User: The target is TsaE, a tRNA threonylcarbamoyladenosine biosynthesis protein from Cytomitobacter: MLFYIDQVKQLAKRVSEIVKHGDVITLDGELGAGKSTFSKFLIEALGFDYIGSPTFSKIITYESPKHCLWHCDLYQMGDQSNQKHTVINSKQNTFNQLNEYIYDSESGILIVEWACKYPNLKLLEDIIEIKIEHYSENQRKISITKHGRFNYITI

The starting design is a 64-residue minibinder: SITNSRTRARLVARYREDGREVRVLQVARTWTQDGRPRRLAIDFIFQRDDAGDMRLVESITTLN

Here is the predicted structure of the unmutated complex.
């Protein structure tokens, strides 16, 4: 579907109204397609001051009395060669036995750019997938795929 | 049949390794399938670099 920039902002506002503590939103699209613009609108609609893009595999944390939000970019040189897959065993759950560290079980909203680099994210089922394509200077082609509980929510 | 599906993003660990802060962000789905509990988790492991940025160094997918 084609969206003008004002409509992109309205879409981000609608997404902000339906996401809850612990939810995951994925954003995919080519470099320069508008992922950061959508992220900015969404983060601002959730009540935060947008800090910037977490390019090159960074994570940016936003905190308020009501919400914790993580904005991360999974891009590592445009391929998936650094991705690992492991079947769980008791040893994978033992990272909390390494060194002295504090468990932090804080739930939050996760915004993930370049999620296509990690296809296992699609196995999670309760996510909103947003794909953004450049169409023209002032229009974007945006597709939304709803999973799990989001299938029963109008966007 | 699948019931009780829930996905949650959480910061599940914060510790230091070789003097560097490490954070583990987990996205996990839990559900019941044919009466049995099931879980899929993806751990994204970030480490603070010399410039002060938390950068992804590893991801681990675990399925039970």

How does it sit on the target?

Advisor: All structures and outcomes here are computed, with no measurement behind them. The binder lays a four-stranded sheet against TsaE. Its first strand forms backbone hydrogen bonds with target G22, D104, E106 and G108, and its fourth with target S57, I59, T86 and I88. Between these edges, binder L25, V27, L40, I42, F44 and F46 cover a largely hydrophobic surface that includes target W70, L110, Y118, L121 and L124.

User: Binder T7, in the first strand, grazes target G22, V24, L124 and D126. Binder R55, in the fourth, hydrogen-bonds to the backbone of target F56 and lies against the like-charged K58. Does T7->E + R55->H weaken or strengthen the grip?

Advisor: It weakens the predicted grip, so the parent sequence stays. No reliable pose emerges. Glutamate might be repelled by target D126, or histidine might miss the bond to F56, but the two effects cannot be separated.

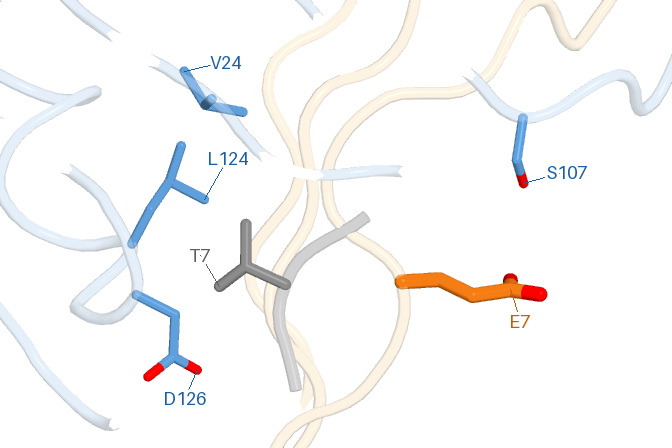
T7->E is laid onto the earlier pose near target V24, S107, L124 and D126, with the old side chain gray, the new one orange and target residues blue. These views use one predicted model apiece and draw its polar contacts as dashes; the description keeps to bonds found in a majority of the models.

User: First-strand R14 forms a salt bridge with target D104, while fourth-strand M54 meets target I59 through both backbone pairing and packing. Does R14->F + M54->Q disrupt association?

Advisor: No, predicted association improves, and this becomes the parent sequence. Binder F14 rests on target L98, while Q54 keeps only the backbone bond. Binder L56 gains target Y118, and binder R10 leaves target S107. The new hydrophobic contacts may help, though neither replacement can be credited alone.

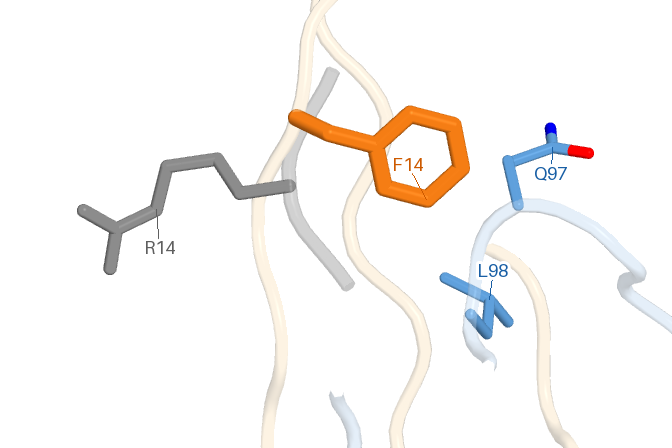
R14->F is shown near target Q97 and L98, with the old binder laid onto the new pose.

User: Binder T7 now touches target L124 and bonds to the E125 backbone, and binder F14 meets target L98. In the fourth strand, D53 lies against target K58, while L56 pairs with target S57 and touches Y118. Is T7->H + F14->H + D53->G + L56->S likely to harm binding?

Advisor: Yes, it is predicted to be harmful and is dropped. The pose shifts. Binder H7 bonds to the backbones of target G22, E125 and D126, but H14 only brushes target Y101, and binder G53 and S56 have no lasting contacts. Binder Q54 also loses its pairing with target I59, so a loosened fourth strand may outweigh the new bonds.

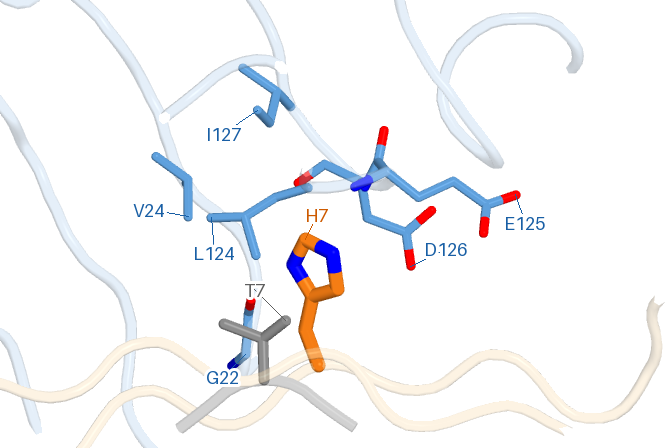
T7->H is shown with target G22, V24, L124, E125, D126 and I127.

User: Third-strand L40 rests against target L123. Is the L40->T variant a stronger binder?

Advisor: No, it is expected to bind about as well, and the parent sequence keeps leucine. Threonine touches target L123 and L124, and binder L11 gains a backbone bond with target E106. A smaller, partly polar side chain seems sufficient here.

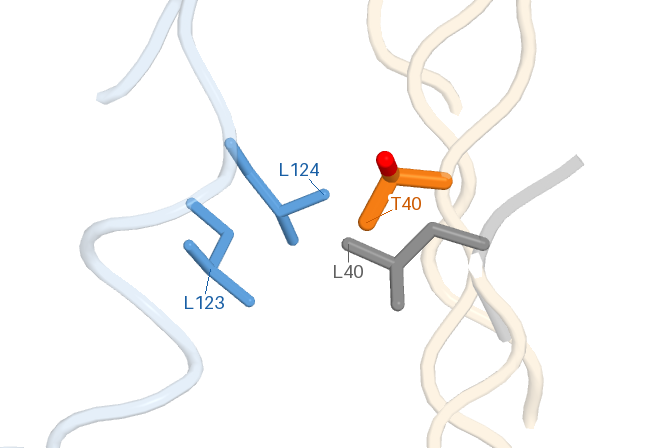
L40->T is shown beside target L123 and L124.

User: Fourth-strand S59 pairs with the backbone of target K84 and touches Y118. What is the impact of S59->A on binding strength?

Advisor: Computed binding strength increases, and the replacement is carried forward. Alanine loses the K84 bond but nestles against target M77 and Y118, where a methyl group plausibly fits better than a hydroxyl. Binder L56 gives up Y118, while binder R10 gains target E106 and S107 and binder L11 pairs with E106, so some benefit may be indirect.

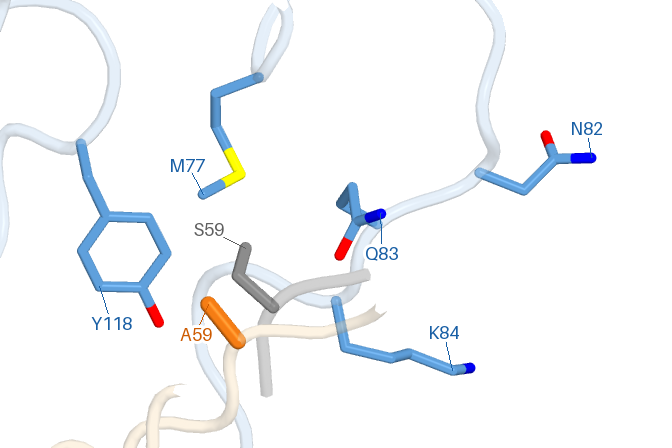
S59->A is shown among target M77, N82, Q83, K84 and Y118.

User: Binder F14 now only skims target Y101, and binder Q54 both pairs with and leans on target I59. If F14->Y + Q54->I were made, would binding suffer?

Advisor: Yes, modelled binding suffers, so neither is kept. Binder I54 makes the same contacts as glutamine, Y14 finds no stable partner, and neighboring Y15 loses target L98. The cost may lie in the first strand, although this variant does not isolate it.

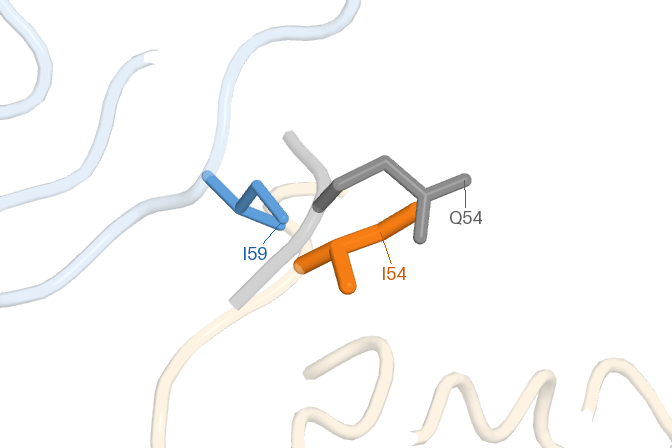
Q54->I is shown next to target I59.

User: Binder I2 sits in a loop without steady contact, F14 skims target Y101, second-strand V27 touches target V24 and L124, and fourth-strand L63 grazes target V87. Does I2->V + F14->R + V27->P + L63->E weaken or strengthen the grip?

Advisor: It strengthens the predicted grip, and all four enter the parent sequence. The restored R14 forms salt bridges with target D104 and E106, and P27 sits against target L110 and L124. Binder V2 stays free, and E63 makes only glancing contact. Binder S5 and T7 gain target D126, while binder A59 loses target M77. Charge pairing and the proline's fit are plausible contributors, but arginine was also removed in an earlier improvement, so its own value is uncertain.

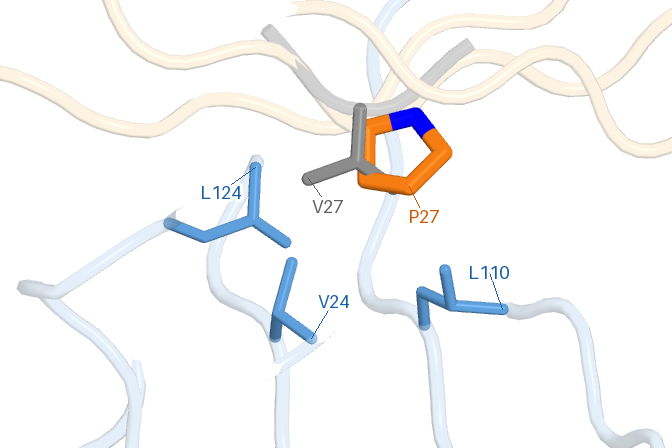
V27->P is shown with target V24, L110 and L124.

User: Second-strand R29 lies across target L124 and E125. Binder L56 pairs with target S57 and presses against S57 and M77. Does R29->I + L56->N disrupt association?

Advisor: Yes, predicted association is severely disrupted, and the variant is discarded. There is no dependable pose to inspect. Polar asparagine may suit target M77 poorly, consistent with the earlier serine variant, but losing arginine beside the acidic target E125 could also matter.

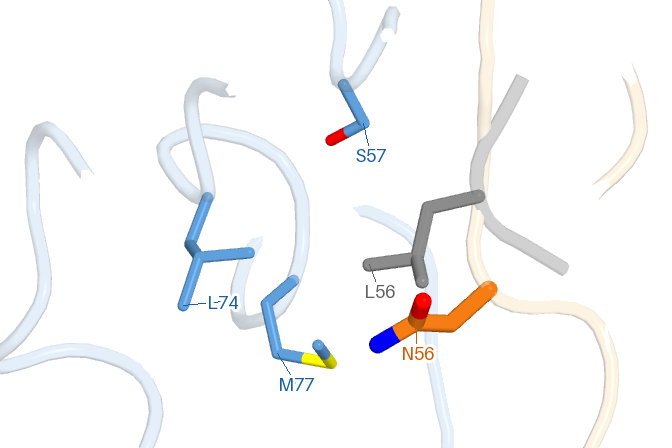
L56->N is laid onto the earlier pose near target S57, L74 and M77.

User: Second-strand A28 scarcely reaches target L124. Is A28->S likely to be harmful?

Advisor: No, it is predicted to be neutral and is not adopted. Serine is just as marginal, which may explain the tolerance. Elsewhere, binder Y15 and A59 gain target E100 and M77 respectively, while binder S5 loses its bond to target D126.

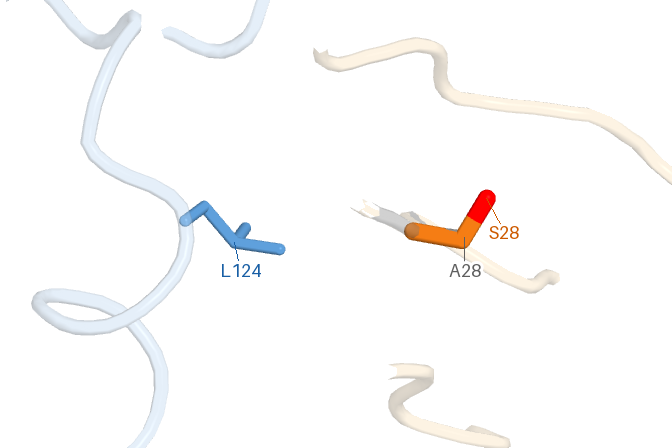
A28->S is shown beside target L124.

User: Third-strand Q47 has no lasting contact with the target. Is the Q47->R variant a stronger binder?

Advisor: No, its modelled binding is about the same, so the parent sequence stands. Arginine finds no partner either. The salt bridge between binder D53 and target K58 disappears at no evident cost.

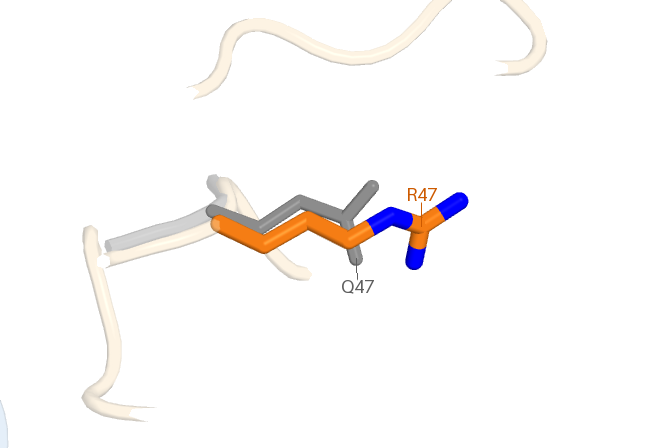
Q47->R is shown with no target residue close enough to draw.

User: Binder L56 holds target S57 and M77, and binder A59 rests on target Y118. Identify the impact of L56->W + A59->D on binding strength.

Advisor: Predicted binding strength falls sharply, and both are rejected. The binder can no longer be placed with confidence. Tryptophan may be too bulky, or aspartate may bury a charge against target Y118, and either could unsettle the fourth strand.

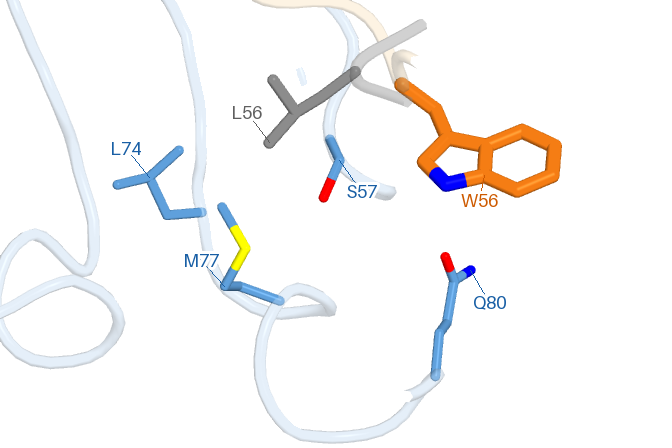
L56->W is laid onto the earlier pose near target S57, L74, M77 and Q80.

User: Binder A51 sits in a loop without a steady target partner. Would binding suffer with A51->Q?

Advisor: No, it is expected to hold steady, and alanine stays. Glutamine does not engage the target either, probably remaining in solvent. Binder S5 loses its bond to target D126 with no apparent penalty.

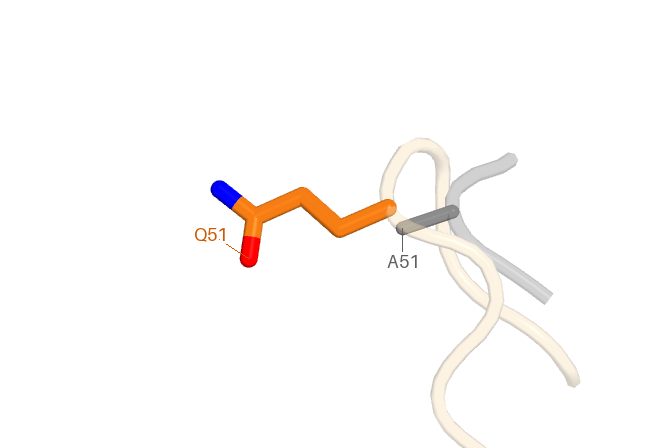
A51->Q is shown with no target residue within drawing range.

User: Third-strand I42 sits among target Y118, N120, L121 and L124. Does I42->A weaken or strengthen the grip?

Advisor: It greatly weakens the computed grip, so isoleucine is retained. No trustworthy pose remains. As the only replacement, it accounts for the loss, probably because alanine is too small to fill this hydrophobic part of the interface.

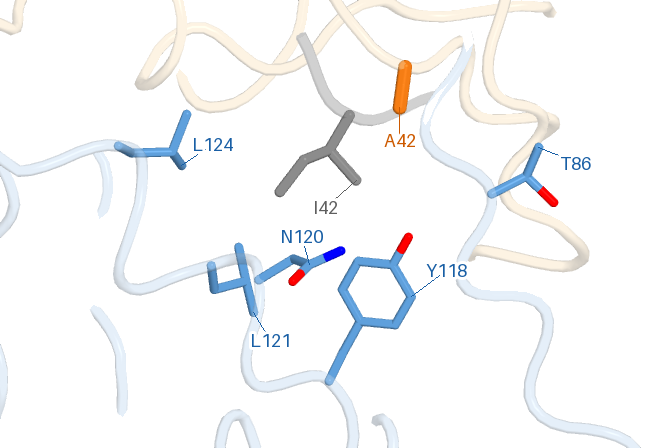
I42->A is laid onto the earlier pose among target T86, Y118, N120, L121 and L124.

User: Binder A28 grazes target L124, and binder Q47 is unengaged. Does combining A28->S + Q47->R disrupt association?

Advisor: No, predicted association is unaffected, and the parent sequence is unchanged. Both positions stay peripheral, which fits their neutral results alone. Binder A59 gains target M77, while binder S5 loses target D126.

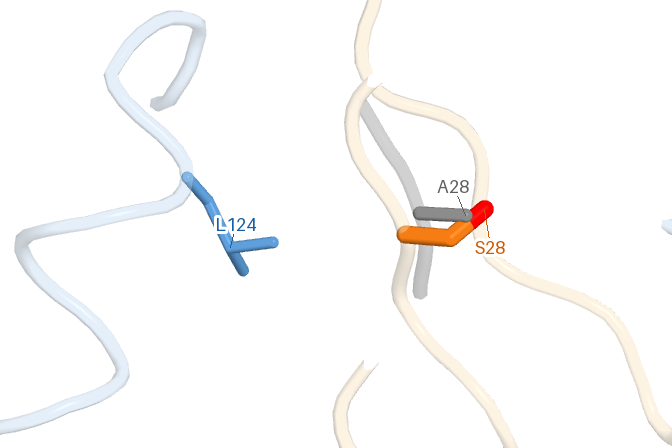
A28->S is shown next to target L124.

User: Second-strand Q33 makes no stable target contact. Is Q33->E likely to harm binding?

Advisor: No, the prediction is neutral, and it is not carried forward. Glutamate also lacks a partner, so its charge probably matters little. Binder A59 picks up target M77, and binder L56 loses its packing against target S57.

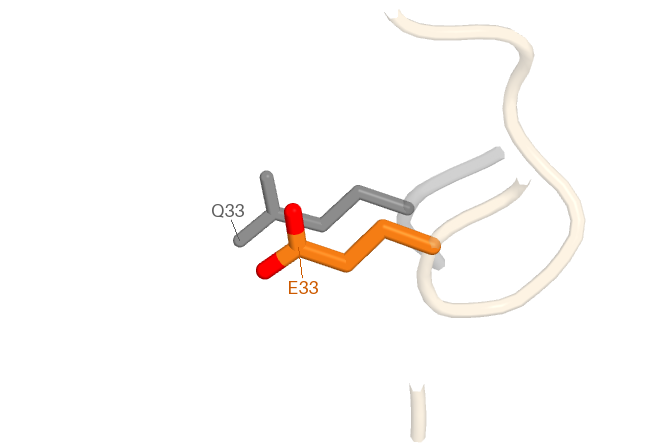
Q33->E is shown with no target residue near enough to include.

User: Neither binder Q47 nor A51 steadily touches the target. Is the Q47->R + A51->Q variant a stronger binder?

Advisor: No, it is predicted to bind about as well and is not kept. Both new residues remain unengaged. Binder A59, I60 and E63 gain target M77, K84 and V87 respectively, and binder Y15 loses target L98, apparently with little net effect.

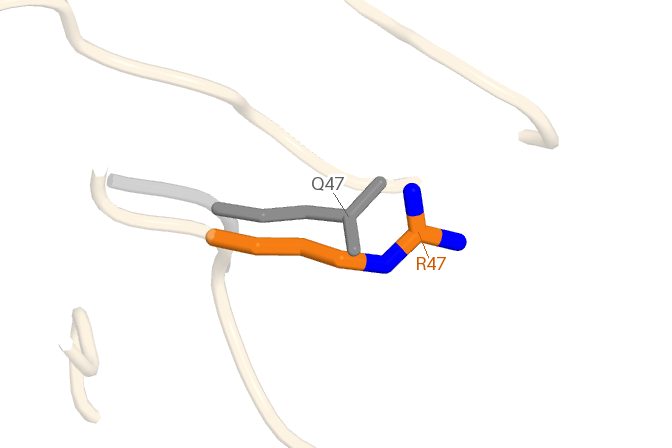
Q47->R is shown without target residues, none being close enough to draw.

User: Which design is best overall, and what does this target want from a binder?

Advisor: The best design carries I2->V + V27->P + M54->Q + S59->A + L63->E: SVTNSRTRARLVARYREDGREVRVLQPARTWTQDGRPRRLAIDFIFQRDDAGDQRLVEAITTEN

Its predicted binding is far better than the starting design's, and its interface is modelled with confidence.

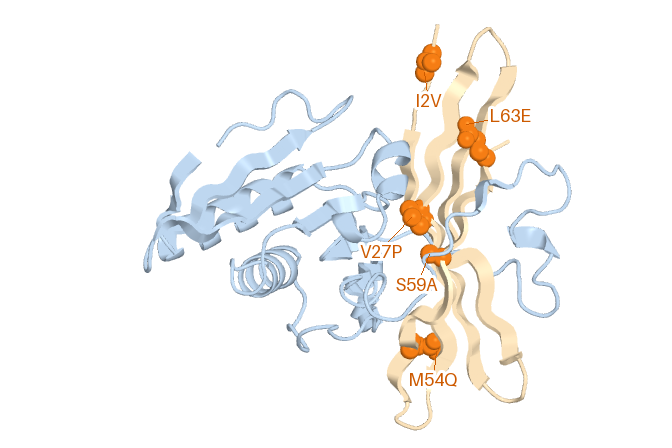
The whole final complex is shown with the target pale blue, the binder pale orange and side chains that differ from the start as orange spheres.

The predictions favor a sheet with backbone pairing along both edges and a hydrophobic middle. Binder I42 has the clearest need for a substantial nonpolar side chain, and binder L25, P27, F44 and F46 extend that surface across target W70, L110, L124, L74 and I59. At binder position 59, small, nonpolar alanine is favored over serine against target Y118.

Leucine appears best kept at binder position 56, and variants replacing binder T7, R29 or R55 also fare worse, though each of these was changed only alongside others. Binder R14 complements the acidic target D104 and E106, but its separate contribution is unresolved, as are those of binder V2, P27, Q54 and E63.

Binder position 40 tolerates threonine, and the replacements tried at 28, 33, 47 and 51 make little difference. The predictions argue against shrinking I42 to alanine and, more tentatively, against polar or very bulky residues at 56, a negative charge at 59, and changes that break the fourth strand's backbone pairing with the target.